Interviewer: The target is the type 3 secretion system chaperone PscG: MDTSLIRELAELALAGSGQHCHEEALCIAEWLERLGQDEAARLIRISSLANQGRYQEALAFAHGNPWPALEPWFALCEWHLGLGAALDRRLAGLGGSSDPALADFAAGMRAQVRT

The starting minibinder is: MIKKLKKFKKSELLKILLLLIALLIKEMQKSTDEKELIEAIRDLREIIIRLIWGPPSEEYKKEAKEYVKKLFKNYGDNPEFKIIERIFDE

Computed backbone of the complex, before any changes:
Amino acid sequence: MDTSLIRELAELALAGSGQHCHEEALCIAEWLERLGQDEAARLIRISSLANQGRYQEALAFAHGNPWPALEPWFALCEWHLGLGAALDRRLAGLGGSSDPALADFAAGMRAQVRT
Amino acid sequence: MIKKLKKFKKSELLKILLLLIALLIKEMQKSTDEKELIEAIRDLREIIIRLIWGPPSEEYKKEAKEYVKKLFKNYGDNPEFKIIERIFDE
Repeated sequence: MDTSLIRELAELALAGSGQHCHEEALCIAEWLERLGQDEAARLIRISSLANQGRYQEALAFAHGNPWPALEPWFALCEWHLGLGAALDRRLAGLGGSSDPALADFAAGMRAQVRT
Repeated sequence: MIKKLKKFKKSELLKILLLLIALLIKEMQKSTDEKELIEAIRDLREIIIRLIWGPPSEEYKKEAKEYVKKLFKNYGDNPEFKIIERIFDE
């Protein structure tokens, strides 16, 4: 399977769907799960829930999450829900990440919430 | 030069691509040939990207339109497929 196509489908589902295309995004996520692309599928599911304002449902996936790339979405959900202590703990963990993109996200979001 | 289709902006074409891929998955998942589905998805993506950024020839549009119609032939009266005619003709 072409990993470039998988990434582009996930990006399309995220960027081009808008909130009205959530059924279509779910269809793609279910197909990606059948192909064993669980990280991409989970990203689509979480982002769709968050874009619908269903933040607590998105956070149900946060416990035991094996994919650090999903963590910024969980932080955004905590921020929208006003869960400041949970958000602070999540951002502190992300700040120690070896992935520069995650550390940069955490630094930027921590600066916003400390004002 | 980005050529704007009369009825569809870039964001609308991307939404149509998402719709067509979802429909293809729903109907072709009855098939056992995932390779055929993957290739059809790849072809749809290429066609829509060409409509967005390349100025496609009228010959290309005609061939692409026939390919897409053949791909979705089992959905003939679905209102969503009437949009297929519009993205190539307008």

Designer: However plausible, the structures and binding effects here are predictions, not measurements.

Interviewer: The first candidate changes binder Leu18 to Met and Phe72 to Tyr. Leu18, in helix 1, rests against target Leu12, Cys21 and Glu24; Phe72, in helix 3, has no steady contact. Is its predicted binding weaker than the starting design's, or stronger?

Designer: Weaker, most likely. No reliable binding arrangement emerges, so contacts cannot explain the loss or assign it to either change.

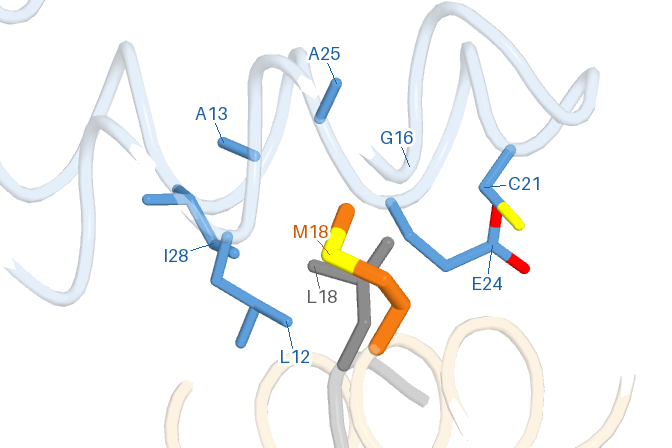
Binder Leu18 to Met, with the old side chain gray, the new one orange, and target residues including Leu12, Cys21 and Glu24 blue. Dashes in these pictures mark polar contacts in a single prediction; the text follows the consensus of the predictions, so the two can differ.

Interviewer: Next come Gln29 to Met and Ile38 to Leu. Gln29, in helix 1, hydrogen-bonds to target Arg34; Ile38, in helix 2, touches target Met1 and Trp31. Estimate whether this improves, impairs or maintains binding.

Designer: It is predicted to impair it severely. The binder's placement becomes uncertain. Methionine cannot keep that hydrogen bond, but the different branching at position 38 could also matter.

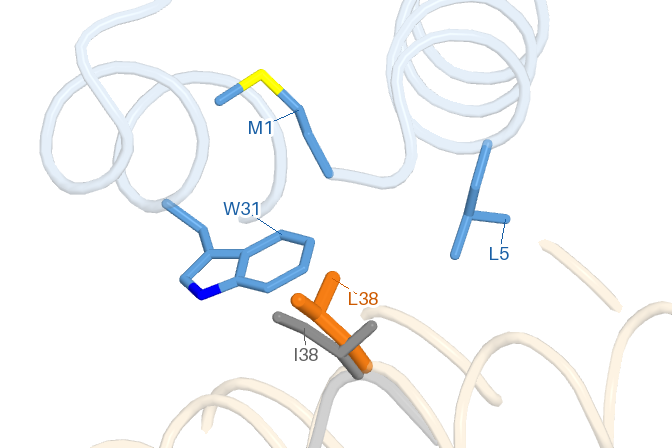
Binder Ile38 to Leu, near target Met1, Leu5 and Trp31.

Interviewer: Now Gln29 to Met comes with Leu19 to Ser, altering the helix 1 contacts with target Arg34 and Glu24, respectively. Does this candidate hold on more tightly?

Designer: Seemingly not; its predicted grip loosens greatly, leaving no dependable pose. Serine may cover too little surface, though its effect is not isolated.

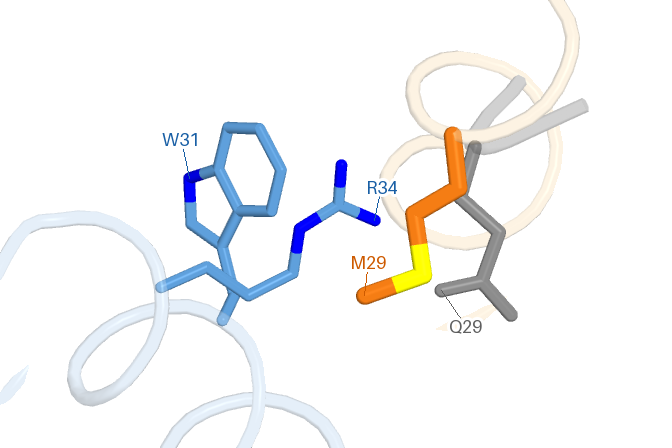
Binder Gln29 to Met, beside target Trp31 and Arg34.

Interviewer: Suppose Gln29 to Met, opposite target Arg34, joins Glu34 to Ser. Binder Glu34, in helix 2, hydrogen-bonds to target Trp31 and touches Leu35. Does that tend to improve or spoil binding?

Designer: It tends to spoil predicted binding badly, with no clear docking. Gln29 to Met recurs in these large losses, which makes it a suspect in the starting design, but it always has a partner.

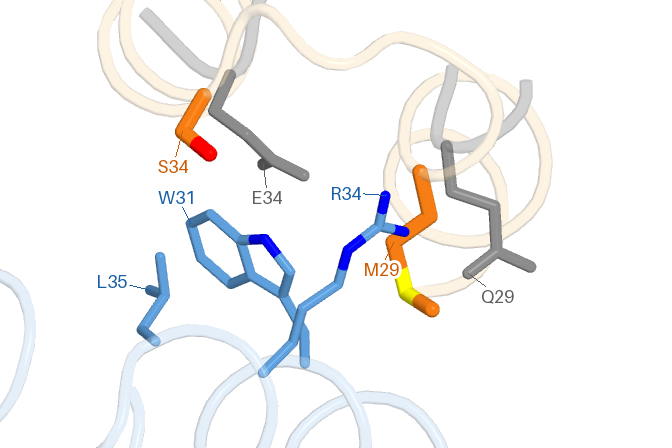
Binder Gln29 to Met and Glu34 to Ser, with target Trp31, Arg34 and Leu35.

Interviewer: Binder Leu19 lies against target Glu24, and Leu37, in helix 2, against target Trp31. True or false: Leu19 to His with Leu37 to Tyr would cost some binding.

Designer: False; it gains predicted binding and becomes the running best, carrying both changes forward. His19 still touches target Glu24 and adds a hydrogen bond to it, while Tyr37 has no steady contact. The pose shifts: binder Lys15 forms a salt bridge with target Glu24, Leu14 reaches target Gln19, and Met28 meets target Trp31. Binder Leu17 leaves target Leu12, and Ile21 draws away from target Leu9 and Ile28. Polar partners plausibly suit that glutamate better than leucine does, though either change could drive the shift.

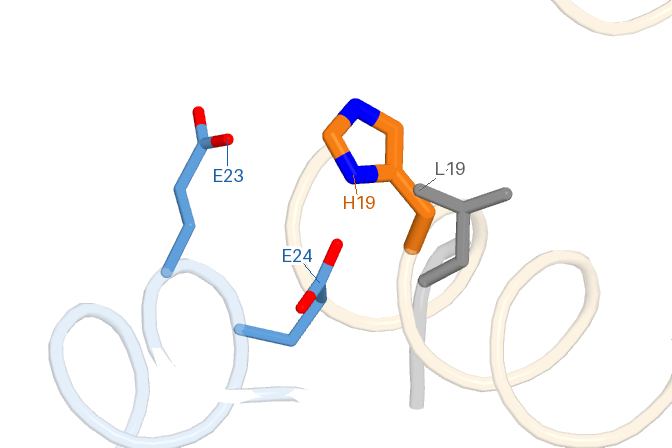
Binder Leu19 to His, beside target Glu23 and Glu24.

Interviewer: Next are Lys15 to Arg and Leu18 to Lys, in helix 1. Both original residues touch target Cys21 and Glu24; Lys15 supplies the salt bridge, and Leu18 also meets target Leu12. Is this better, worse or the same as the running best?

Designer: Far worse, by prediction, with no trustworthy pose. Lysine at 18 may bury a charge against the target's nonpolar Leu12, and arginine at 15 may fit differently despite keeping its charge.

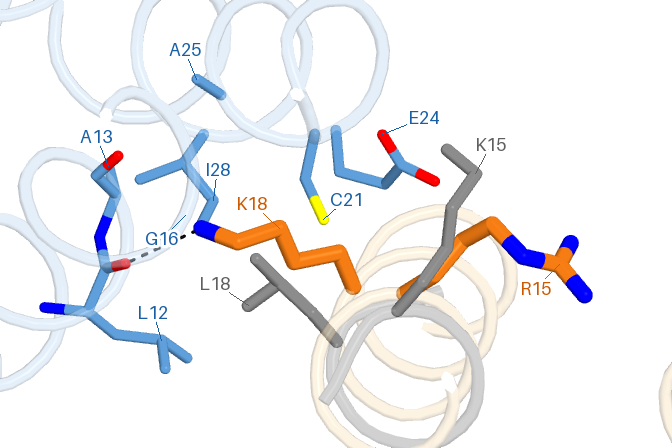
Binder Lys15 to Arg and Leu18 to Lys, near target Leu12, Cys21 and Glu24.

Interviewer: Consider Ile25 to Val and Arg42 to Gln. Ile25, in helix 1, leans on target Trp31. Arg42, in helix 2, forms salt bridges with target Asp2 and Glu8, hydrogen-bonds to Ser4 and touches Leu5. Would modelled binding be weaker or stronger?

Designer: Much weaker, most likely, and the new contacts are uncertain. Neutral glutamine cannot form salt bridges, and valine offers the aromatic ring less surface; both may contribute.

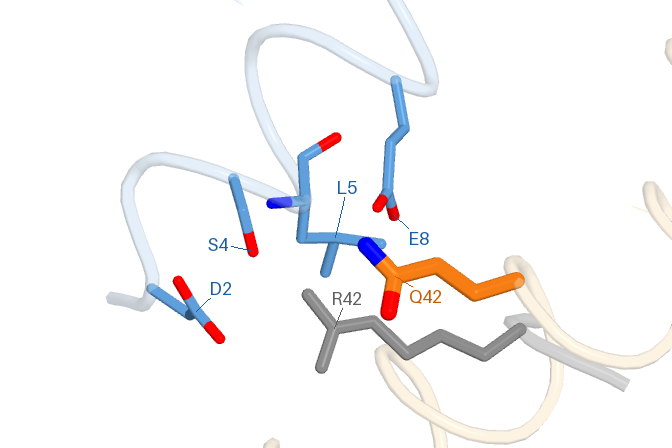
Binder Arg42 to Gln, laid onto the earlier design's pose, with target Asp2, Ser4, Leu5 and Glu8.

Interviewer: Leu18 to Lys with Arg42 to Val alters the contact around target Leu12 and the partner of target Asp2 and Glu8. Do you estimate improved, impaired or maintained binding?

Designer: Heavily impaired, by prediction. No convincing complex emerges. A charge enters a largely nonpolar contact while a short hydrocarbon faces an acidic patch, so both sites may be mismatched.

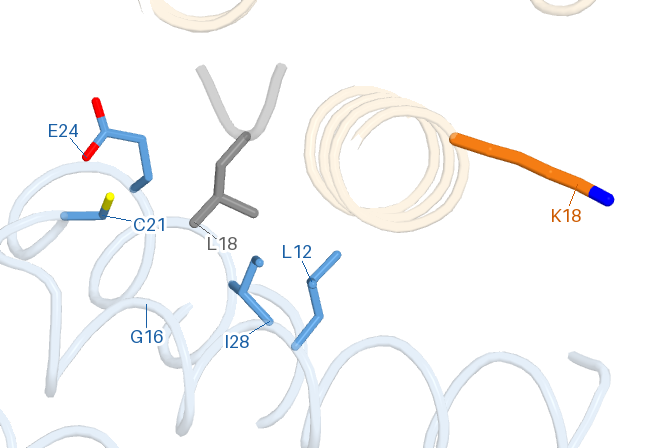
Binder Leu18 to Lys, overlaid on the earlier design's pose, near target Leu12, Cys21 and Glu24.

Interviewer: At those same contacts, does Leu18 to His with Arg42 to Ile hold the target more tightly?

Designer: Seemingly not; the modelled grip loosens sharply, and the placement is unresolved. Histidine's rigid polar ring may replace leucine poorly, while isoleucine lacks arginine's reach and charge.

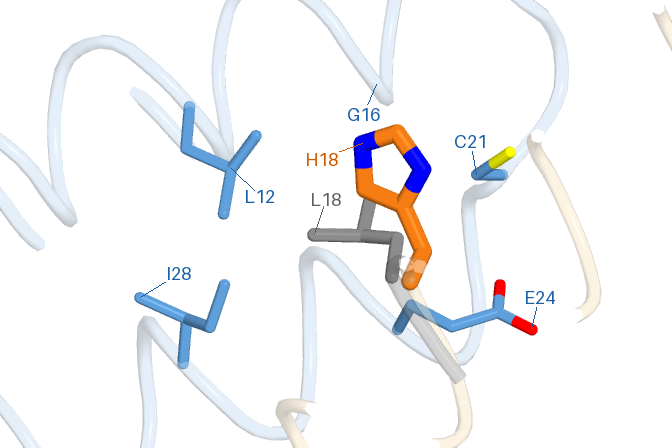
Binder Leu18 to His, near target Leu12, Cys21 and Glu24.

Interviewer: Binder Lys73, in helix 3, and Asp89, in helix 4, make no lasting target contact. Does Lys73 to Glu with Asp89 to Glu tend to improve or spoil binding?

Designer: It seems to do neither in the predictions, so the running best stays. Neither glutamate engages the target, which probably explains why even a charge reversal is tolerated.

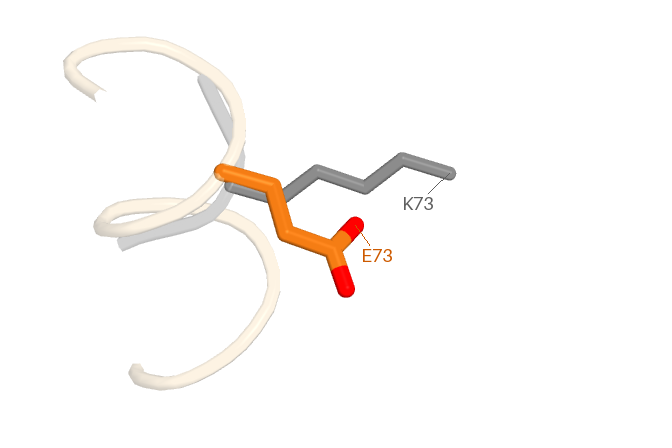
Binder Lys73 to Glu, with no target residue close enough to draw.

Interviewer: Binder Leu14, in helix 1, touches target Gln19, and Arg42 bridges target Asp2 and Glu8. True or false: Leu14 to Met with Arg42 to Leu would cost binding.

Designer: True, predicted binding drops. Met14 keeps target Gln19 and adds Ala15, but Leu42 retains only target Leu5. Losing arginine's polar interactions probably outweighs the added contact.

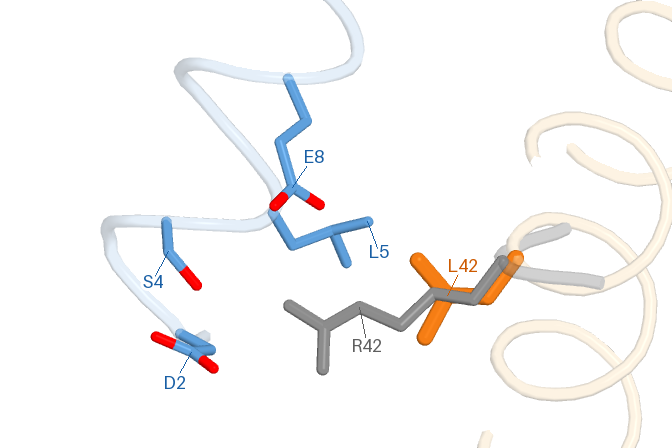
Binder Arg42 to Leu, facing target Asp2, Ser4, Leu5 and Glu8.

Interviewer: Take Ile25 to Val and Trp53 to Phe. Ile25 meets target Trp31, while Trp53, in helix 2, covers target Leu12 and Ala15. Is that better, worse or the same?

Designer: Worse, as computed. Val25 still touches target Trp31, but Phe53 has no steady contact, and binder Leu14 loses target Gln19. The smaller ring may fall short of the target, though valine could share responsibility.

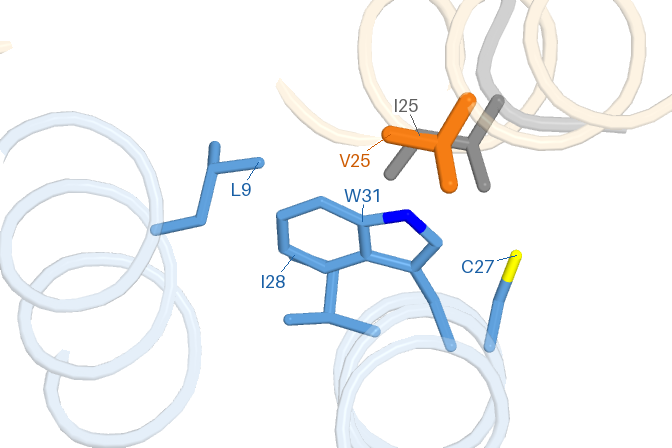
Binder Ile25 to Val, among target Leu9, Cys27, Ile28 and Trp31.

Interviewer: Now come Leu14 to Ile, beside target Gln19, and Leu18 to Met, against target Leu12, Cys21 and Glu24. Compared with the running best, is predicted binding weaker or stronger?

Designer: Stronger, most likely, and both changes enter the running best. Each residue keeps its partners; binder Ile52 gains target Gln19, while Trp53 loses target Leu12. A subtle improvement in fit is plausible, but the contacts do not settle it. Leu18 to Met also appears in the losing first candidate, so its partner change or the surrounding design seems to matter.

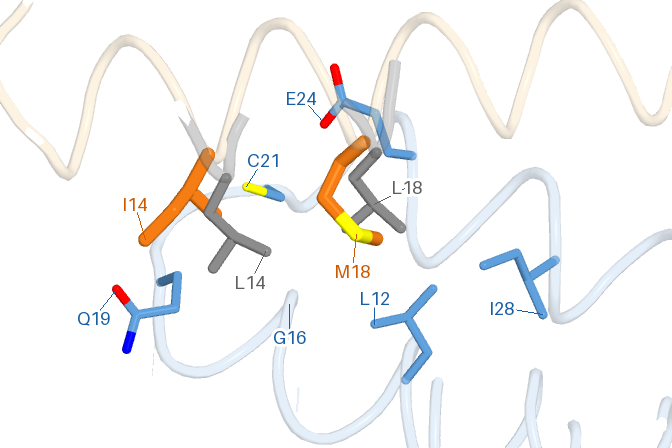
Binder Leu14 to Ile and Leu18 to Met, with target Leu12, Gln19, Cys21 and Glu24.

Interviewer: Binder Ala22, in helix 1, sits against target Glu24 and Cys27; Arg42 still pairs with target Asp2 and Glu8. Estimate the effect of Ala22 to Gly with Arg42 to Trp.

Designer: It is expected to impair binding. Gly22 only grazes target Cys27, and Trp42 lies against target Ser4, Leu5 and Glu8 without salt bridges. Binder Arg45 gains a bridge to target Glu8, but Ile14 loses target Gln19 and His19 loses its hydrogen bond. Glycine may loosen the helix, compounding the lost polar contacts.

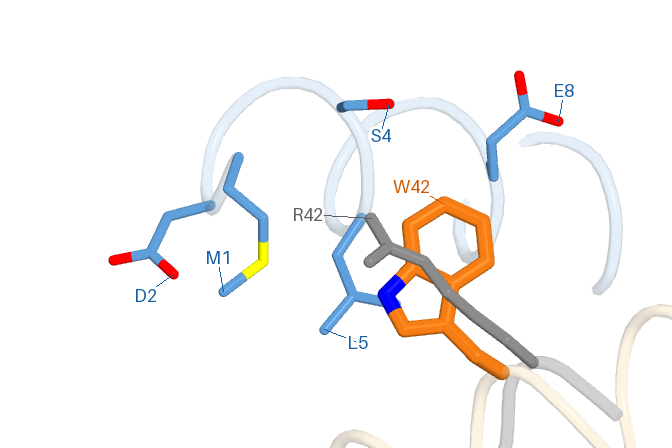
Binder Arg42 to Trp, near target Asp2, Ser4, Leu5 and Glu8.

Interviewer: In helix 1, Ile21 just brushes target Leu9 and Leu12, and Lys26 rests on target Cys27. Does Ile21 to Val with Lys26 to Arg hold on more tightly?

Designer: Seemingly not; the predicted grip is far looser. Val21 meets target Leu12 and Ile28, while Arg26 scarcely reaches target Cys27. Contacts rearrange along helix 1, and target Glu24 loses both its salt bridge to binder Lys15 and its hydrogen bond to binder His19. The new packing apparently cannot compensate.

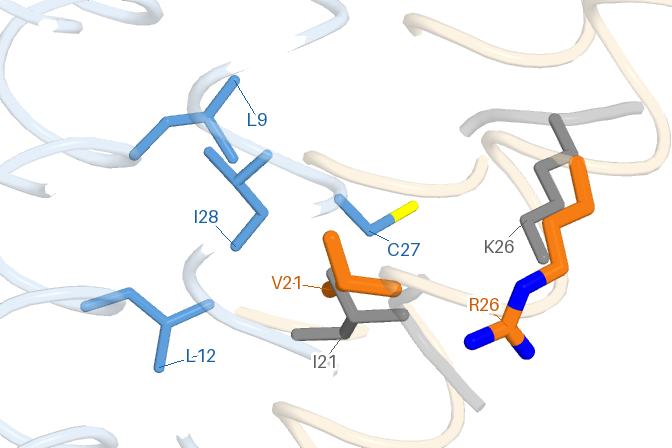
Binder Ile21 to Val and Lys26 to Arg, with target Leu9, Leu12, Cys27 and Ile28.

Interviewer: Pair Lys26 to Arg, at target Cys27, with Gln29 to Met. Gln29 now touches target Trp31 and hydrogen-bonds to Arg34. Does this tend to improve or spoil binding?

Designer: Neither, by prediction, so the running best stands. Arg26 keeps target Cys27, which binder Ile25 also reaches, and Met29 lies against target Trp31 and Arg34. Packing may offset the missing hydrogen bond. Both changes appear in earlier large losses, so neither is harmful in every setting.

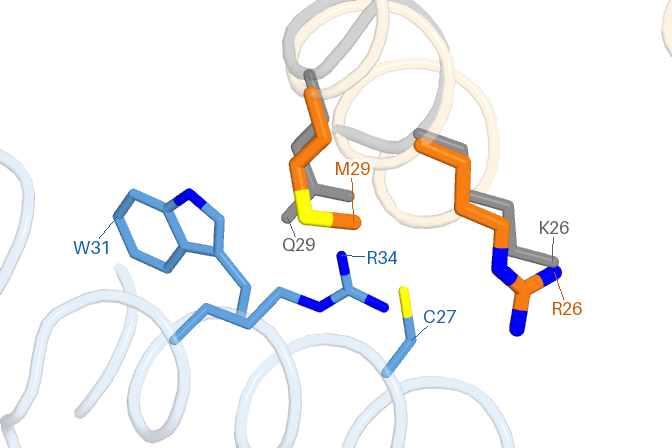
Binder Lys26 to Arg and Gln29 to Met, beside target Cys27, Trp31 and Arg34.

Interviewer: Gln29 to Asp alters that contact with target Trp31 and Arg34, and Arg42 to Ser replaces the partner of target Asp2 and Glu8. True or false: together they cost binding.

Designer: True, some computed binding is lost. Asp29 forms a salt bridge with target Arg34 but leaves Trp31, and binder Ile49 gains target Leu12. Ser42 makes no steady contact, and that loss probably outweighs the gains.

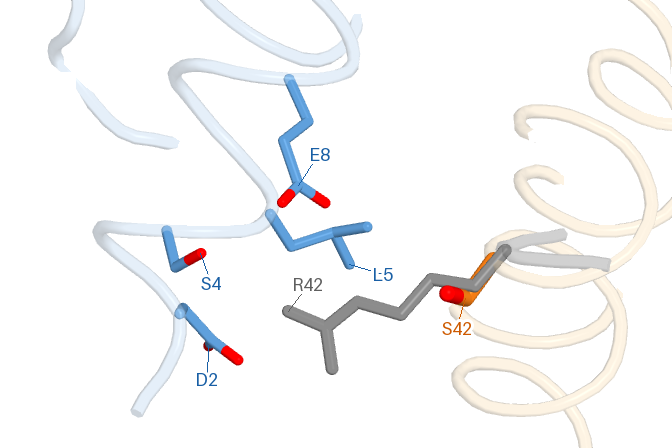
Binder Arg42 to Ser, facing target Asp2, Ser4, Leu5 and Glu8.

Interviewer: Consider Arg42 to Met, at the same acidic patch, with Ile52 to Leu, where helix 2 touches target Gln19. Is this better, worse or the same?

Designer: About the same, as modelled, so neither change is kept. Met42 lies along target Leu5, Glu8 and Leu9, and Leu52 retains target Gln19. Binder Met18 adds target Gly16 and Ile25 adds target Cys27 and Ile28, while binder Lys15 loses its salt bridge and Lys26 and Gln29 lose packing. A long, flexible side chain may recover through packing what it surrenders in charge.

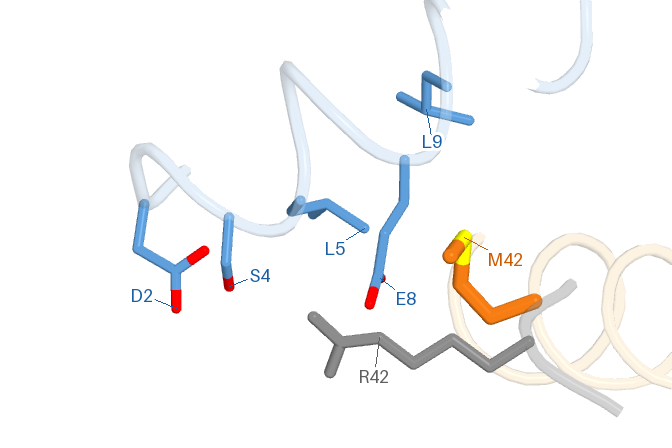
Binder Arg42 to Met, with target Asp2, Ser4, Leu5, Glu8 and Leu9.

Interviewer: Which design is best overall?

Designer: The one carrying Leu14 to Ile, Leu18 to Met, Leu19 to His and Leu37 to Tyr. It has a confidently modelled interface and is predicted to bind far better than the start: MIKKLKKFKKSELIKILMHLIALLIKEMQKSTDEKEYIEAIRDLREIIIRLIWGPPSEEYKKEAKEYVKKLFKNYGDNPEFKIIERIFDE

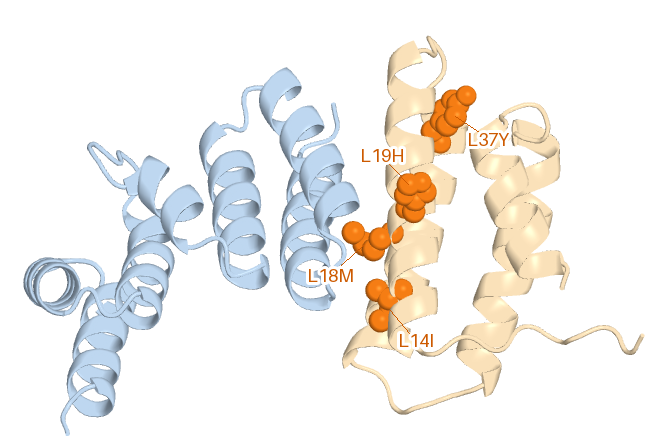
The final complex, with the target pale blue, the binder pale orange, and side chains that differ from the start as orange spheres.

Interviewer: What does this target want from a binder?

Designer: The predictions favor two helices combining nonpolar packing with polar partners for the target's acidic residues, though paired changes leave individual contributions uncertain. On helix 1, they favor positive Lys15 and hydrogen-bonding His19 at target Glu24, nonpolar Ile14 and Met18 against target Gln19 and Leu12, and Ala22 and Lys26 beside target Cys27. Binder Ile25, Met28 and Gln29 gather around target Trp31, with position 29 also reaching target Arg34.

On helix 2, they favor nonpolar residues at 38, 41, 48, 52 and 53, along target Leu5, Leu9, Leu12, Gln19 and Ala15, respectively. Position 42 does best with a long, flexible side chain: arginine for target Asp2 and Glu8, or possibly methionine.

They argue against lysine or histidine at 18, shorter or bulky aromatic replacements at 42, and smaller side chains at 22, 25 and 53. Even conservative changes deserve caution if they leave target Glu24 without either of its polar partners.